# Minibinder mutations against a Streptomyces helix-turn-helix protein

The target is a helix-turn-helix domain-containing protein from Streptomyces.

Target sequence: MLPDGCMDLLWNEGRLLVAGPDTRAYLPEGPTGAWAGLRLYPGTAPALLGVPAHELRDRRVELTDLWPAAEVRRLRAGVEAATRPATALEELALERTTPPDAGLRRLVTALATGRPIAATADELGLGVRQLHRRSLHAFGYGPKTLARILRLRRALALARRGVPYTDTAARAGYADQAHLARDVRELSGMT

Starting binder: MKEIDIDEIMLNGQFLVFVSDGPFTDPDAEIHYKNYDPETGESSYYKLIDGVWYEIPEADFPQ

Structure prediction before any mutation:
């Protein structure tokens, strides 16, 4: 699975599992049967889960590692009683998510469109180190890592649509096809 | 079916609800997701087919 800047809350066979943000692709250790989940957009998980994203980077944990046991038991009972587990998870997300942080959304958008990090920090009124700390909390990694992940995903979307790899590299913001190939290898684990 | 860019959806929302009828390792498992907009109260539904996300009617979303 490619990194995508997201975190997940998963329901599988009576268990509530959290997937932290990934810095690299690897063979997934995923649900062993039918499952339901929340895919939490970049920056959303800390408010919902009550922990900074970097504490979960490249980790898979049970929700009982993050929440008091009584709170997890209440959620599990609610999901088990629901006609559809997905509906119970949606209700949880609606209760726990807040209106989007405009500054955080501007950061993610700027990184997704390839804007320079320093320019993005200036627009937000942040020093570079402040931006890095905010990114670790919200995303689990620094802004350069998120930008690199989003750039690769942009390139792969172009390639899937049939854009030749040389044109894909240029459009996605790579110096050349070799630069793109290195990122594919490093972030996806492919050779 | 209308192909969508899931990354665009993800960058403009807060979360998606995902449902799969089989294990993560099964390439034949059907994966669907739902996006809900709390400001309009409207939902949209999507299915993954061969690595590509397509918009689907609500009636086709797993009950």
């Amino acid at each position: 699975m490619l990194p995508d800047g997201c975190m997940d809350l998963l329901w599988n066979e009576g268990r509530l599992l959290v997937a932290g943000p990934d810095t690299r692709a690897y063979l997934p250790e995923g649900p062993t049967g039918a499952w339901a989940g929340l895919r939490l957009y970049p920056g959303t998980a800390p408010a919902l889960l009550g922990v900074p994203a970097h504490e979960l980077r490249d980790r898979r944990v049970e929700l009982t590692d993050l929440w008091p046991a009584a709170e997890v038991r209440r959620l599990r009972a609610g999901v088990e009683a629901a006609t559809r587990p997905a509906t119970a998870l949606e209700e949880l997300a609606l209760e726990r998510t807040t209106p989007p942080d405009a500054g955080l959304r501007r950061l993610v958008t700027a990184l997704a469109t390839g804007r320079p990090i320093a320019a993005t920090a200036d627009e937000l009124g942040l020093g570079v180190r402040q931006l890095h700390r905010r990114s670790l909390h919200a995303f689990g990694y620094g802004p350069k890592t998120l930008a690199r992940i989003l750039r690769l995903r942009r390139a792969l979307a172009l390639a899937r649509r049939g854009v030749p790899y040389t044109d894909t590299a240029a459009r996605a913001g790579y110096a050349d096809q070799a630069h793109l190939a290195r990122d594919v290898r490093e972030l996806s684990g492919m050779t | 079916m209308k192909e969508i860019d899931i990354d665009e959806i993800m960058l403009n929302g807060q979360f998606l609800v995902f449902v799969s009828d089989g294990p993560f390792t099964d390439p034949d498992a059907e994966i669907h997701y739902k996006n809900y907009d709390p400001e309009t109260g409207e939902s949209s539904y999507y299915k993954l087919i061969d690595g590509v996300w397509y918009e689907i009617p609500e009636a086709d979303f797993p009950q």

All structures and binding effects here are computed rather than measured, so experiments could disagree.

## F15I

The model suggests that F15I leaves affinity for the target lower than before. F15, on the binder's first strand, rests against target L38, L40, E90, A93 and L94. Isoleucine keeps only A93 and L94. It is still hydrophobic, but shorter and branched near the backbone, so it probably cannot span the surface that the ring covers. The starting design remains the baseline.

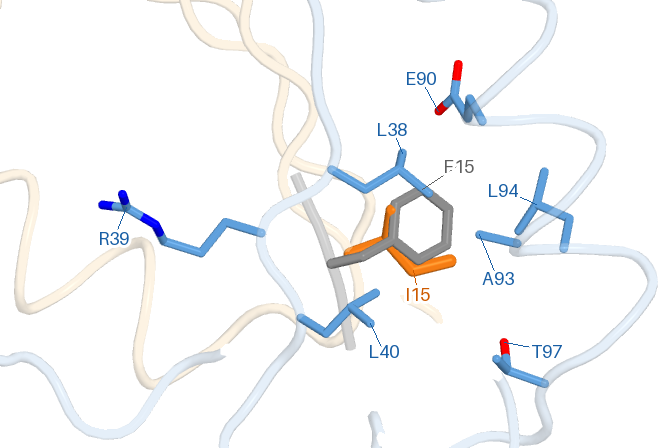
F15I beside target L38, L40, E90, A93 and L94, with the old side chain gray, the new one orange and target residues blue. These views use one predicted model apiece and draw its polar contacts as dashes; some don't hold up in repeat predictions, and the text doesn't count them.

## M10Y

Consider M10Y, which is predicted to worsen binding greatly. M10, in the binder's first helix, lies against target C6 and Y41. With tyrosine there, the binder cannot be placed with confidence, so no new contacts can be read. A rigid, bulky ring may not fit where flexible methionine does. M10 stays.

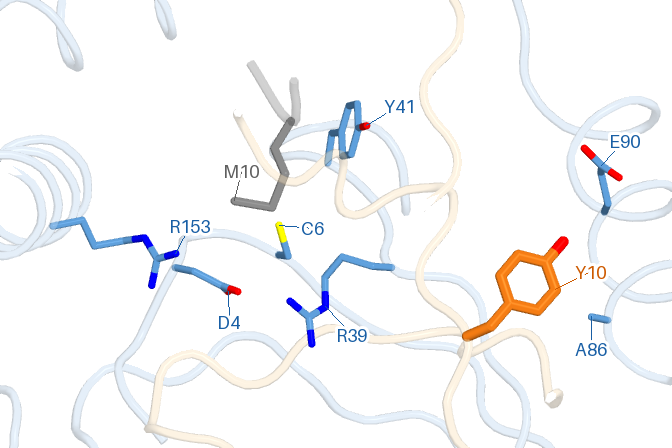
M10Y laid onto the earlier design's pose, near target C6, R39 and Y41.

## N12Q and G13E

All told, the N12Q and G13E variant is expected to bind the target about as well as the baseline. Binder N12, in the first helix, makes a backbone hydrogen bond to target R105, while glutamine forms no lasting contact. In the following loop, G13 grazes target Y41 and R105, and glutamate grazes only Y41. Neither original side chain seems to contribute much, and the pair is not adopted.

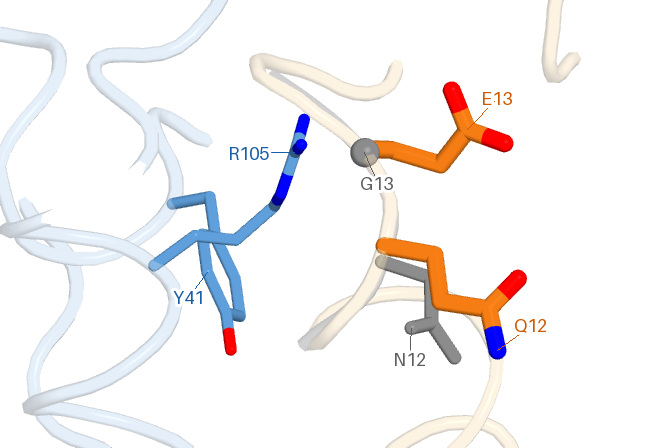
N12Q and G13E near target Y41 and R105.

## F18H

F18H appears in the model to improve binding to the target. F18, on the binder's first strand, contacts target W35 and R39 and pairs its backbone with G37. Histidine keeps the pairing and the W35 contact, and leans on G37 instead of R39. Elsewhere, binder L11 gains a backbone hydrogen bond to target Y41 and binder Q14 engages target T97 and T98 more closely, though other contacts lapse. A smaller, polar ring may suit a site near the target's charged D8 and R39, but the contacts do not settle the cause. This variant becomes the baseline.

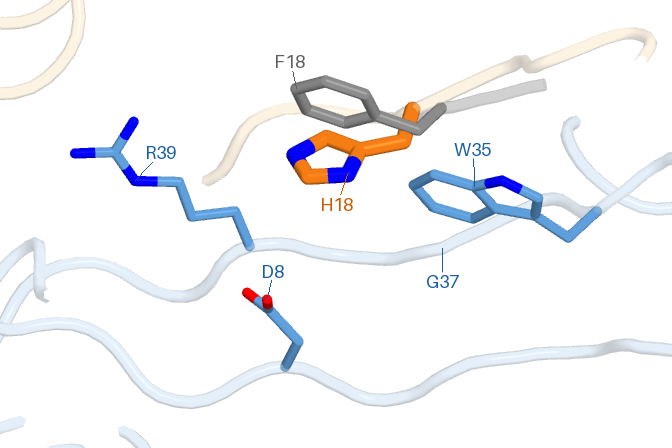
F18H among target D8, W35, G37 and R39.

## M10L and L11E

What the M10L and L11E variant does to predicted binding, relative to the baseline, is reduce it. Both positions are in the binder's first helix. M10 now reaches target R39, L40, Y41 and P42, whereas leucine touches only Y41. L11 sits against target V108 and makes backbone hydrogen bonds to Y41 and R105; glutamate retains only the R105 bond. Either the shorter reach at 10 or a charge beside nonpolar V108 could be responsible. Both mutations are dropped.

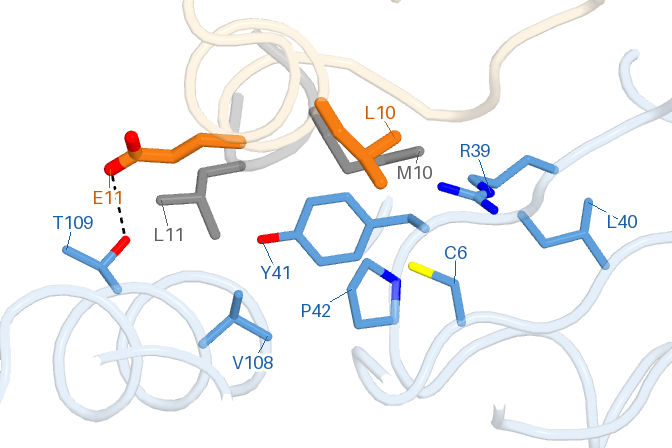
M10L and L11E with target R39, L40, Y41, P42 and V108.

## L16F and S43G

The model suggests that L16F with S43G leaves affinity about where it was. On the binder's first strand, leucine and phenylalanine at 16 both pair through the backbone with target R39 and lie against it, so the ring seems to add little. Binder S43, on the third strand, only brushes target E90, and glycine gives up that marginal contact. The baseline is unchanged.

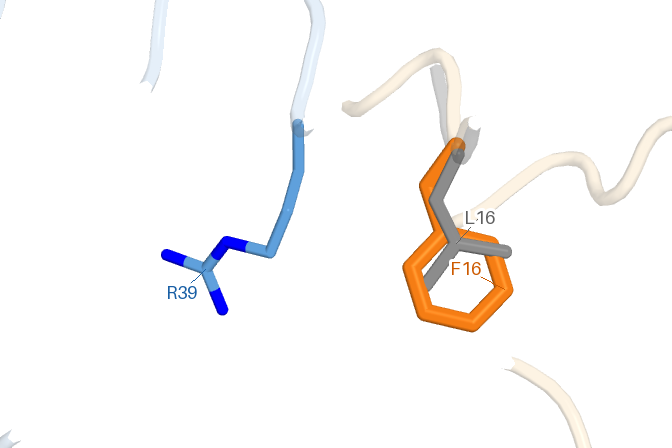
L16F next to target R39.

## E3L

Consider E3L, which tends to worsen binding in the prediction. E3, in the binder's N-terminal loop, rests against target R161 and forms a salt bridge with it. Leucine keeps the contact but cannot pair with the charge, which plausibly explains the decline. Binder L11 also loses its backbone hydrogen bond to target Y41. E3 is retained.

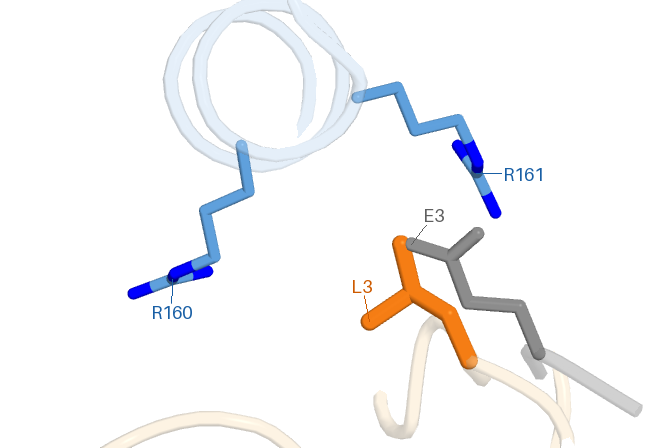
E3L near target R160 and R161.

## F15T

All told, the F15T variant is predicted to bind the target much more weakly. In the baseline, binder F15 covers target L40, E90, A93 and L94. Threonine, small and partly polar, merely skims L38, R39 and A93. Neighboring binder Q14 also loses its hold on target T97 and T98, suggesting that the ring both fills a largely hydrophobic site and steadies the preceding loop. F15 stays.

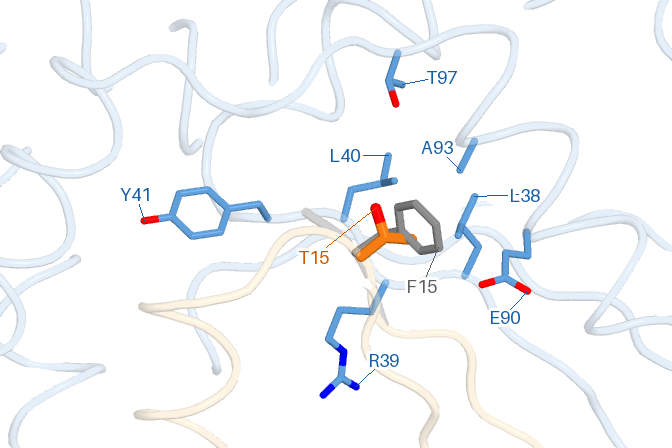
F15T with target L38, R39, L40, E90, A93 and T97.

## S20Y

S20Y appears to have essentially no effect on modelled binding. S20, on the binder's first strand, pairs its backbone with target W35, lies against it and adds a side-chain hydrogen bond. Tyrosine loses that last bond but preserves the rest. The backbone pairing probably matters more here than side-chain size. The mutation is not carried forward.

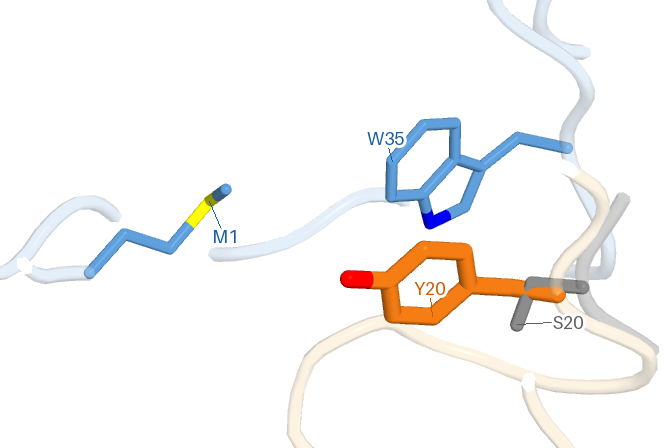
S20Y near target M1 and W35.

## Q14P

What Q14P does to predicted binding is reduce it. Q14, in the binder loop leading into the first strand, hydrogen-bonds to target T97 and lies along T98, P99 and P100. Proline keeps only the backbone bond with target Y41. Binder M10 and L11 also lose contacts with Y41, and binder G13 loses its bond to target R105. The likely cost is the loss of a long polar side chain, perhaps compounded by a stiffer loop. Q14 is kept.

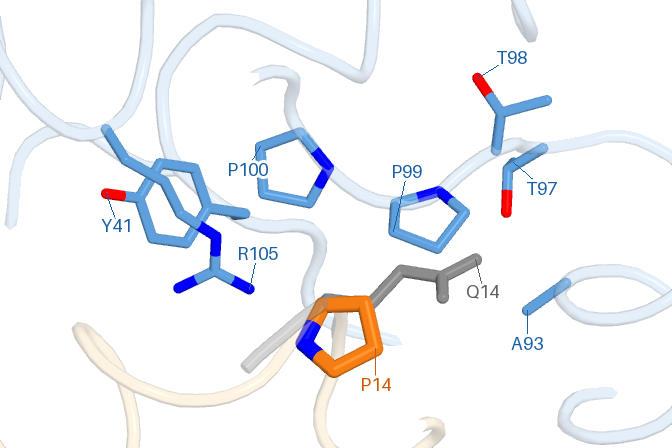
Q14P with target Y41, T97, T98, P99, P100 and R105.

## F24P

The model suggests that F24P leaves affinity higher than before. F24, in the loop after the binder's first strand, contacts target M1, P28, G30 and P31. Proline leaves these and settles against target W35, which loses side-chain contacts with binder H18 and S20. H18 gains a hydrogen bond to target D8, and binder M10 regains target C6. Following binder P23, another proline may hold the loop in a shape that suits W35, which offers a flat face for its ring. This variant is the new baseline.

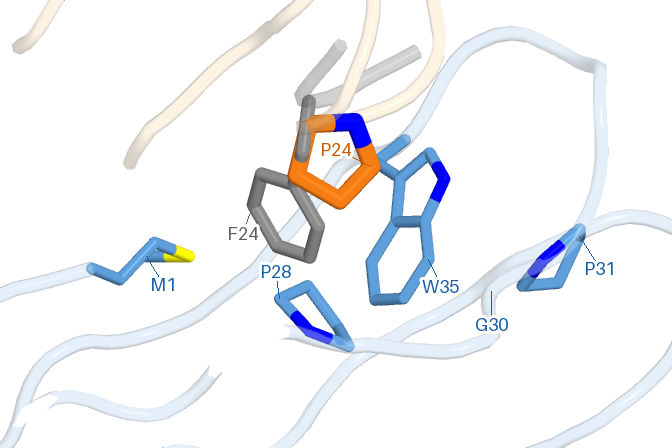
F24P with target M1, P28, G30, P31 and W35.

## F15V and L16Y

Consider F15V with L16Y, a pair predicted to worsen binding sharply. On the binder's first strand, valine at 15 still touches target L40, A93 and L94 but no longer reaches E90. Tyrosine at 16 preserves leucine's interactions with target R39 and adds L40. Binder D7 loses its salt bridge to R39, and binder M10 loses target C6 and L40. The earlier results at 15 make valine the likelier cause, although L16Y is not tested alone. Neither is adopted.

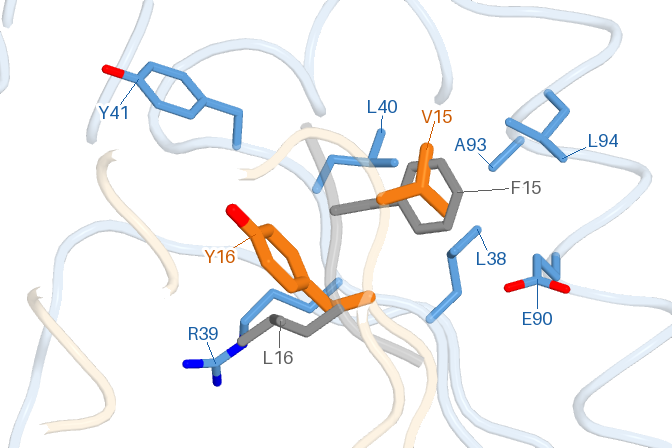
F15V and L16Y among target R39, L40, E90, A93 and L94.

## L11R and H18F

All told, the L11R and H18F variant is expected to bind more weakly. In the binder's helix, arginine at 11 leans on target Y41 but gives up leucine's contact with V108 and its backbone bonds to Y41 and R105. On the strand, phenylalanine at 18 adds contacts with target L10 and A36 but loses histidine's hydrogen bond to D8. The result agrees with the earlier preference for histidine, though a positive charge near target R105 could also hurt. L11 and H18 remain.

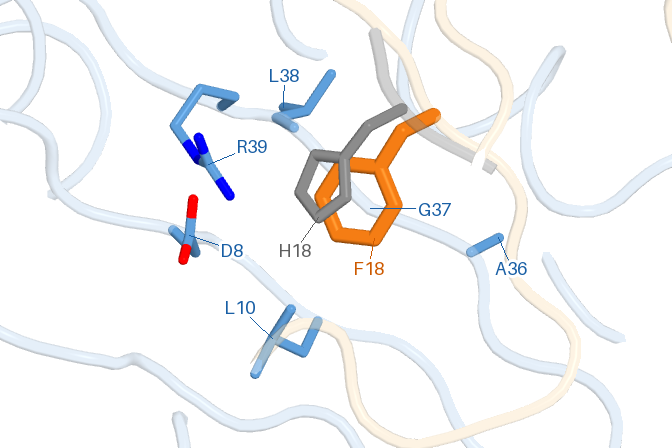
H18F among target D8, L10, A36, G37 and L38.

## G22K

G22K appears to leave predicted binding essentially unchanged. Glycine and lysine at this binder loop position both make only glancing contact with target G33, A34 and W35. The added charge finds no partner, and the baseline keeps G22.

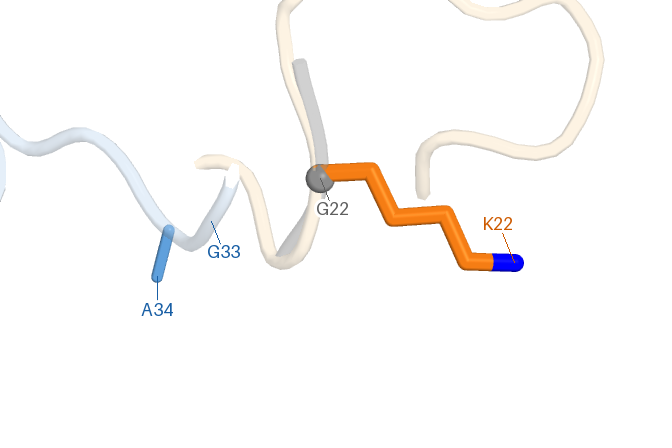
G22K near target G33 and A34.

## I6F

What I6F does to modelled binding is reduce it. I6, in the binder's first helix, only brushes target R39 and R153. Phenylalanine sits more firmly against R153, but binder D7 loses its salt bridge to R39 and binder M10 loses contact with the same arginine. The larger ring may disturb interactions worth more than the one it adds. I6 stays.

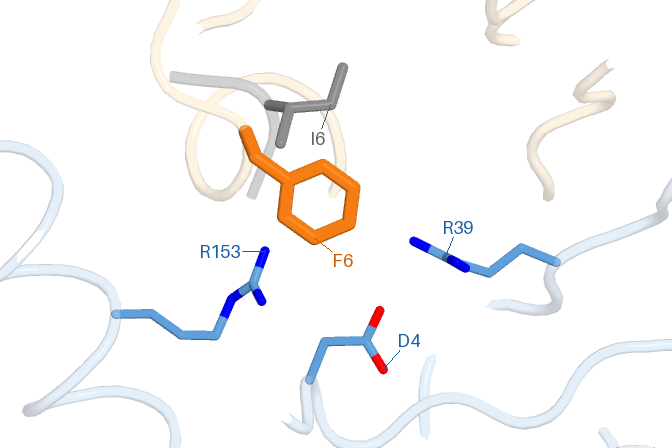
I6F with target D4, R39 and R153.

## D7E and S20L

The model suggests that D7E with S20L leaves affinity far lower than before. D7, in the binder's first helix, forms salt bridges with target R39 and R153; glutamate keeps only the R153 bridge and no longer nestles against that residue. On the strand, leucine at 20 retains the backbone pairing with target W35 and adds side-chain contact. Since tyrosine was tolerated at 20, suspicion falls on D7E, whose extra length may misplace the charge. The effects are not separated, however, and both mutations are dropped.

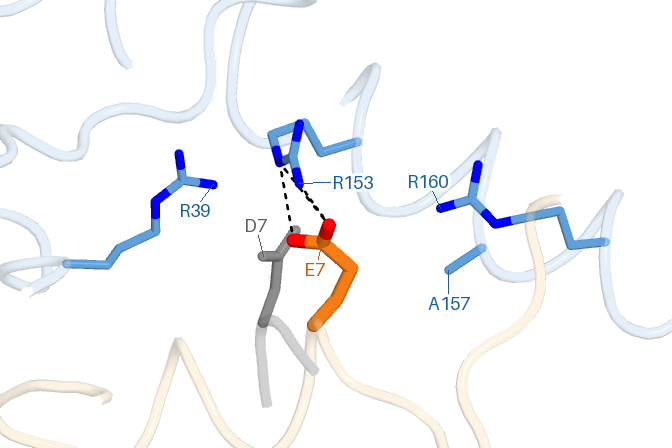
D7E with target R39, R153, A157 and R160.

## D21K and P38R

Consider D21K with P38R, which together are predicted to improve binding. Both lie in binder loops. D21 hardly reaches target A34, whereas K21 makes a backbone hydrogen bond with G33, continuing the pairing along the first strand. P38 contacts target P99; arginine instead lies against L94 and hydrogen-bonds to the backbones of L94 and T97. Its long, positive side chain is well suited to reaching carbonyls at a helix end. Either mutation could supply the gain, and both enter the baseline.

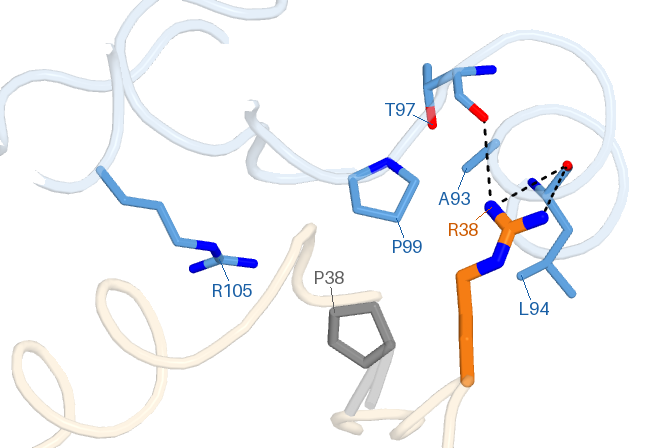
P38R near target A93, L94, T97 and P99.

## G13P and D26S

All told, the G13P and D26S variant is predicted to bind much more weakly. In the baseline, binder G13 makes a backbone hydrogen bond to target R105; proline loses it and only grazes Y41. In a later binder loop, serine at 26 touches target P28 just as aspartate does. Binder D7 loses its bridge to target R39, and binder M10 loses target L40 and Y41. Because glutamate was tolerated at 13, proline's backbone restriction is a plausible cause, though D26S cannot be excluded. Neither is kept.

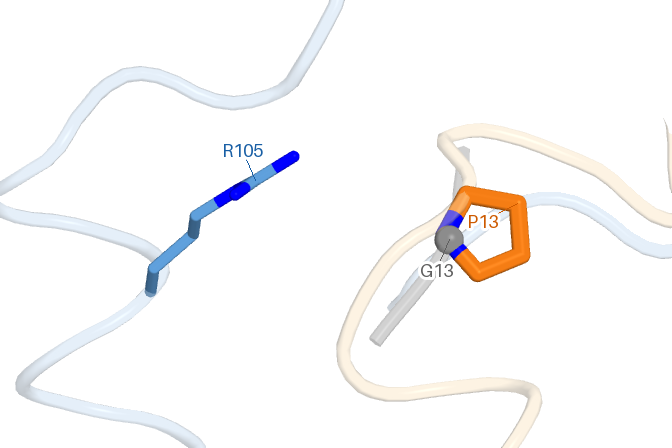
G13P next to target R105.

## The final design and what the target favors

The best design carries F18H, D21K, F24P and P38R. Its predicted binding is far better than the starting design's, and its interface is modelled with confidence.

Final binder: MKEIDIDEIMLNGQFLVHVSKGPPTDPDAEIHYKNYDRETGESSYYKLIDGVWYEIPEADFPQ

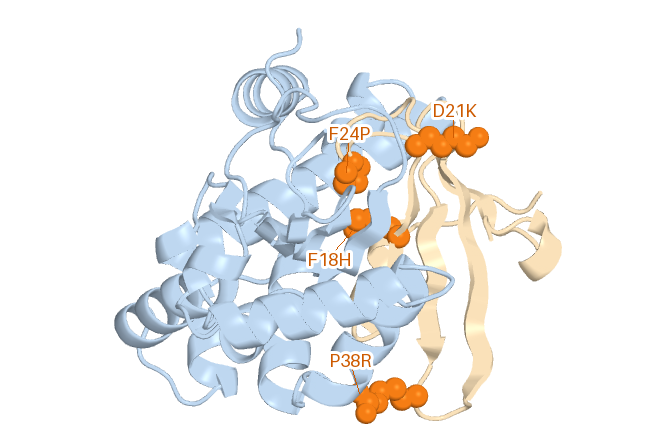
The final complex, with the target pale blue, the binder pale orange and side chains that differ from the start as orange spheres.

The predictions favor a binder strand that pairs with the target's backbone at W35, G37 and R39, with flanking loop bonds to G33 and Y41. Its clearest side-chain requirement is a large hydrophobic ring at binder 15, against target L40, E90, A93 and L94: every variant with a smaller residue there fares worse. Beside it, Q14 provides polar reach to target T97 and T98, while histidine is preferred to phenylalanine at binder 18, near target D8.

On the binder's helix, the predictions favor short, acidic D7 between target R39 and R153, flexible M10 against Y41 and nonpolar L11 against V108, although the evidence for D7 and L11 comes from paired mutations. Glutamate is preferred to leucine at binder 3, near target R161. In the loops, they favor P24 against target W35, and K21 together with R38, which reaches the backbones of target L94 and T97.

The changes to avoid are bulky rings at binder 6 and 10, proline at 14 and probably at 13, and probably a charge at 11. The substitutions L16F, S20Y and G22K appear tolerated, but their extra bulk or charge brings no predicted benefit.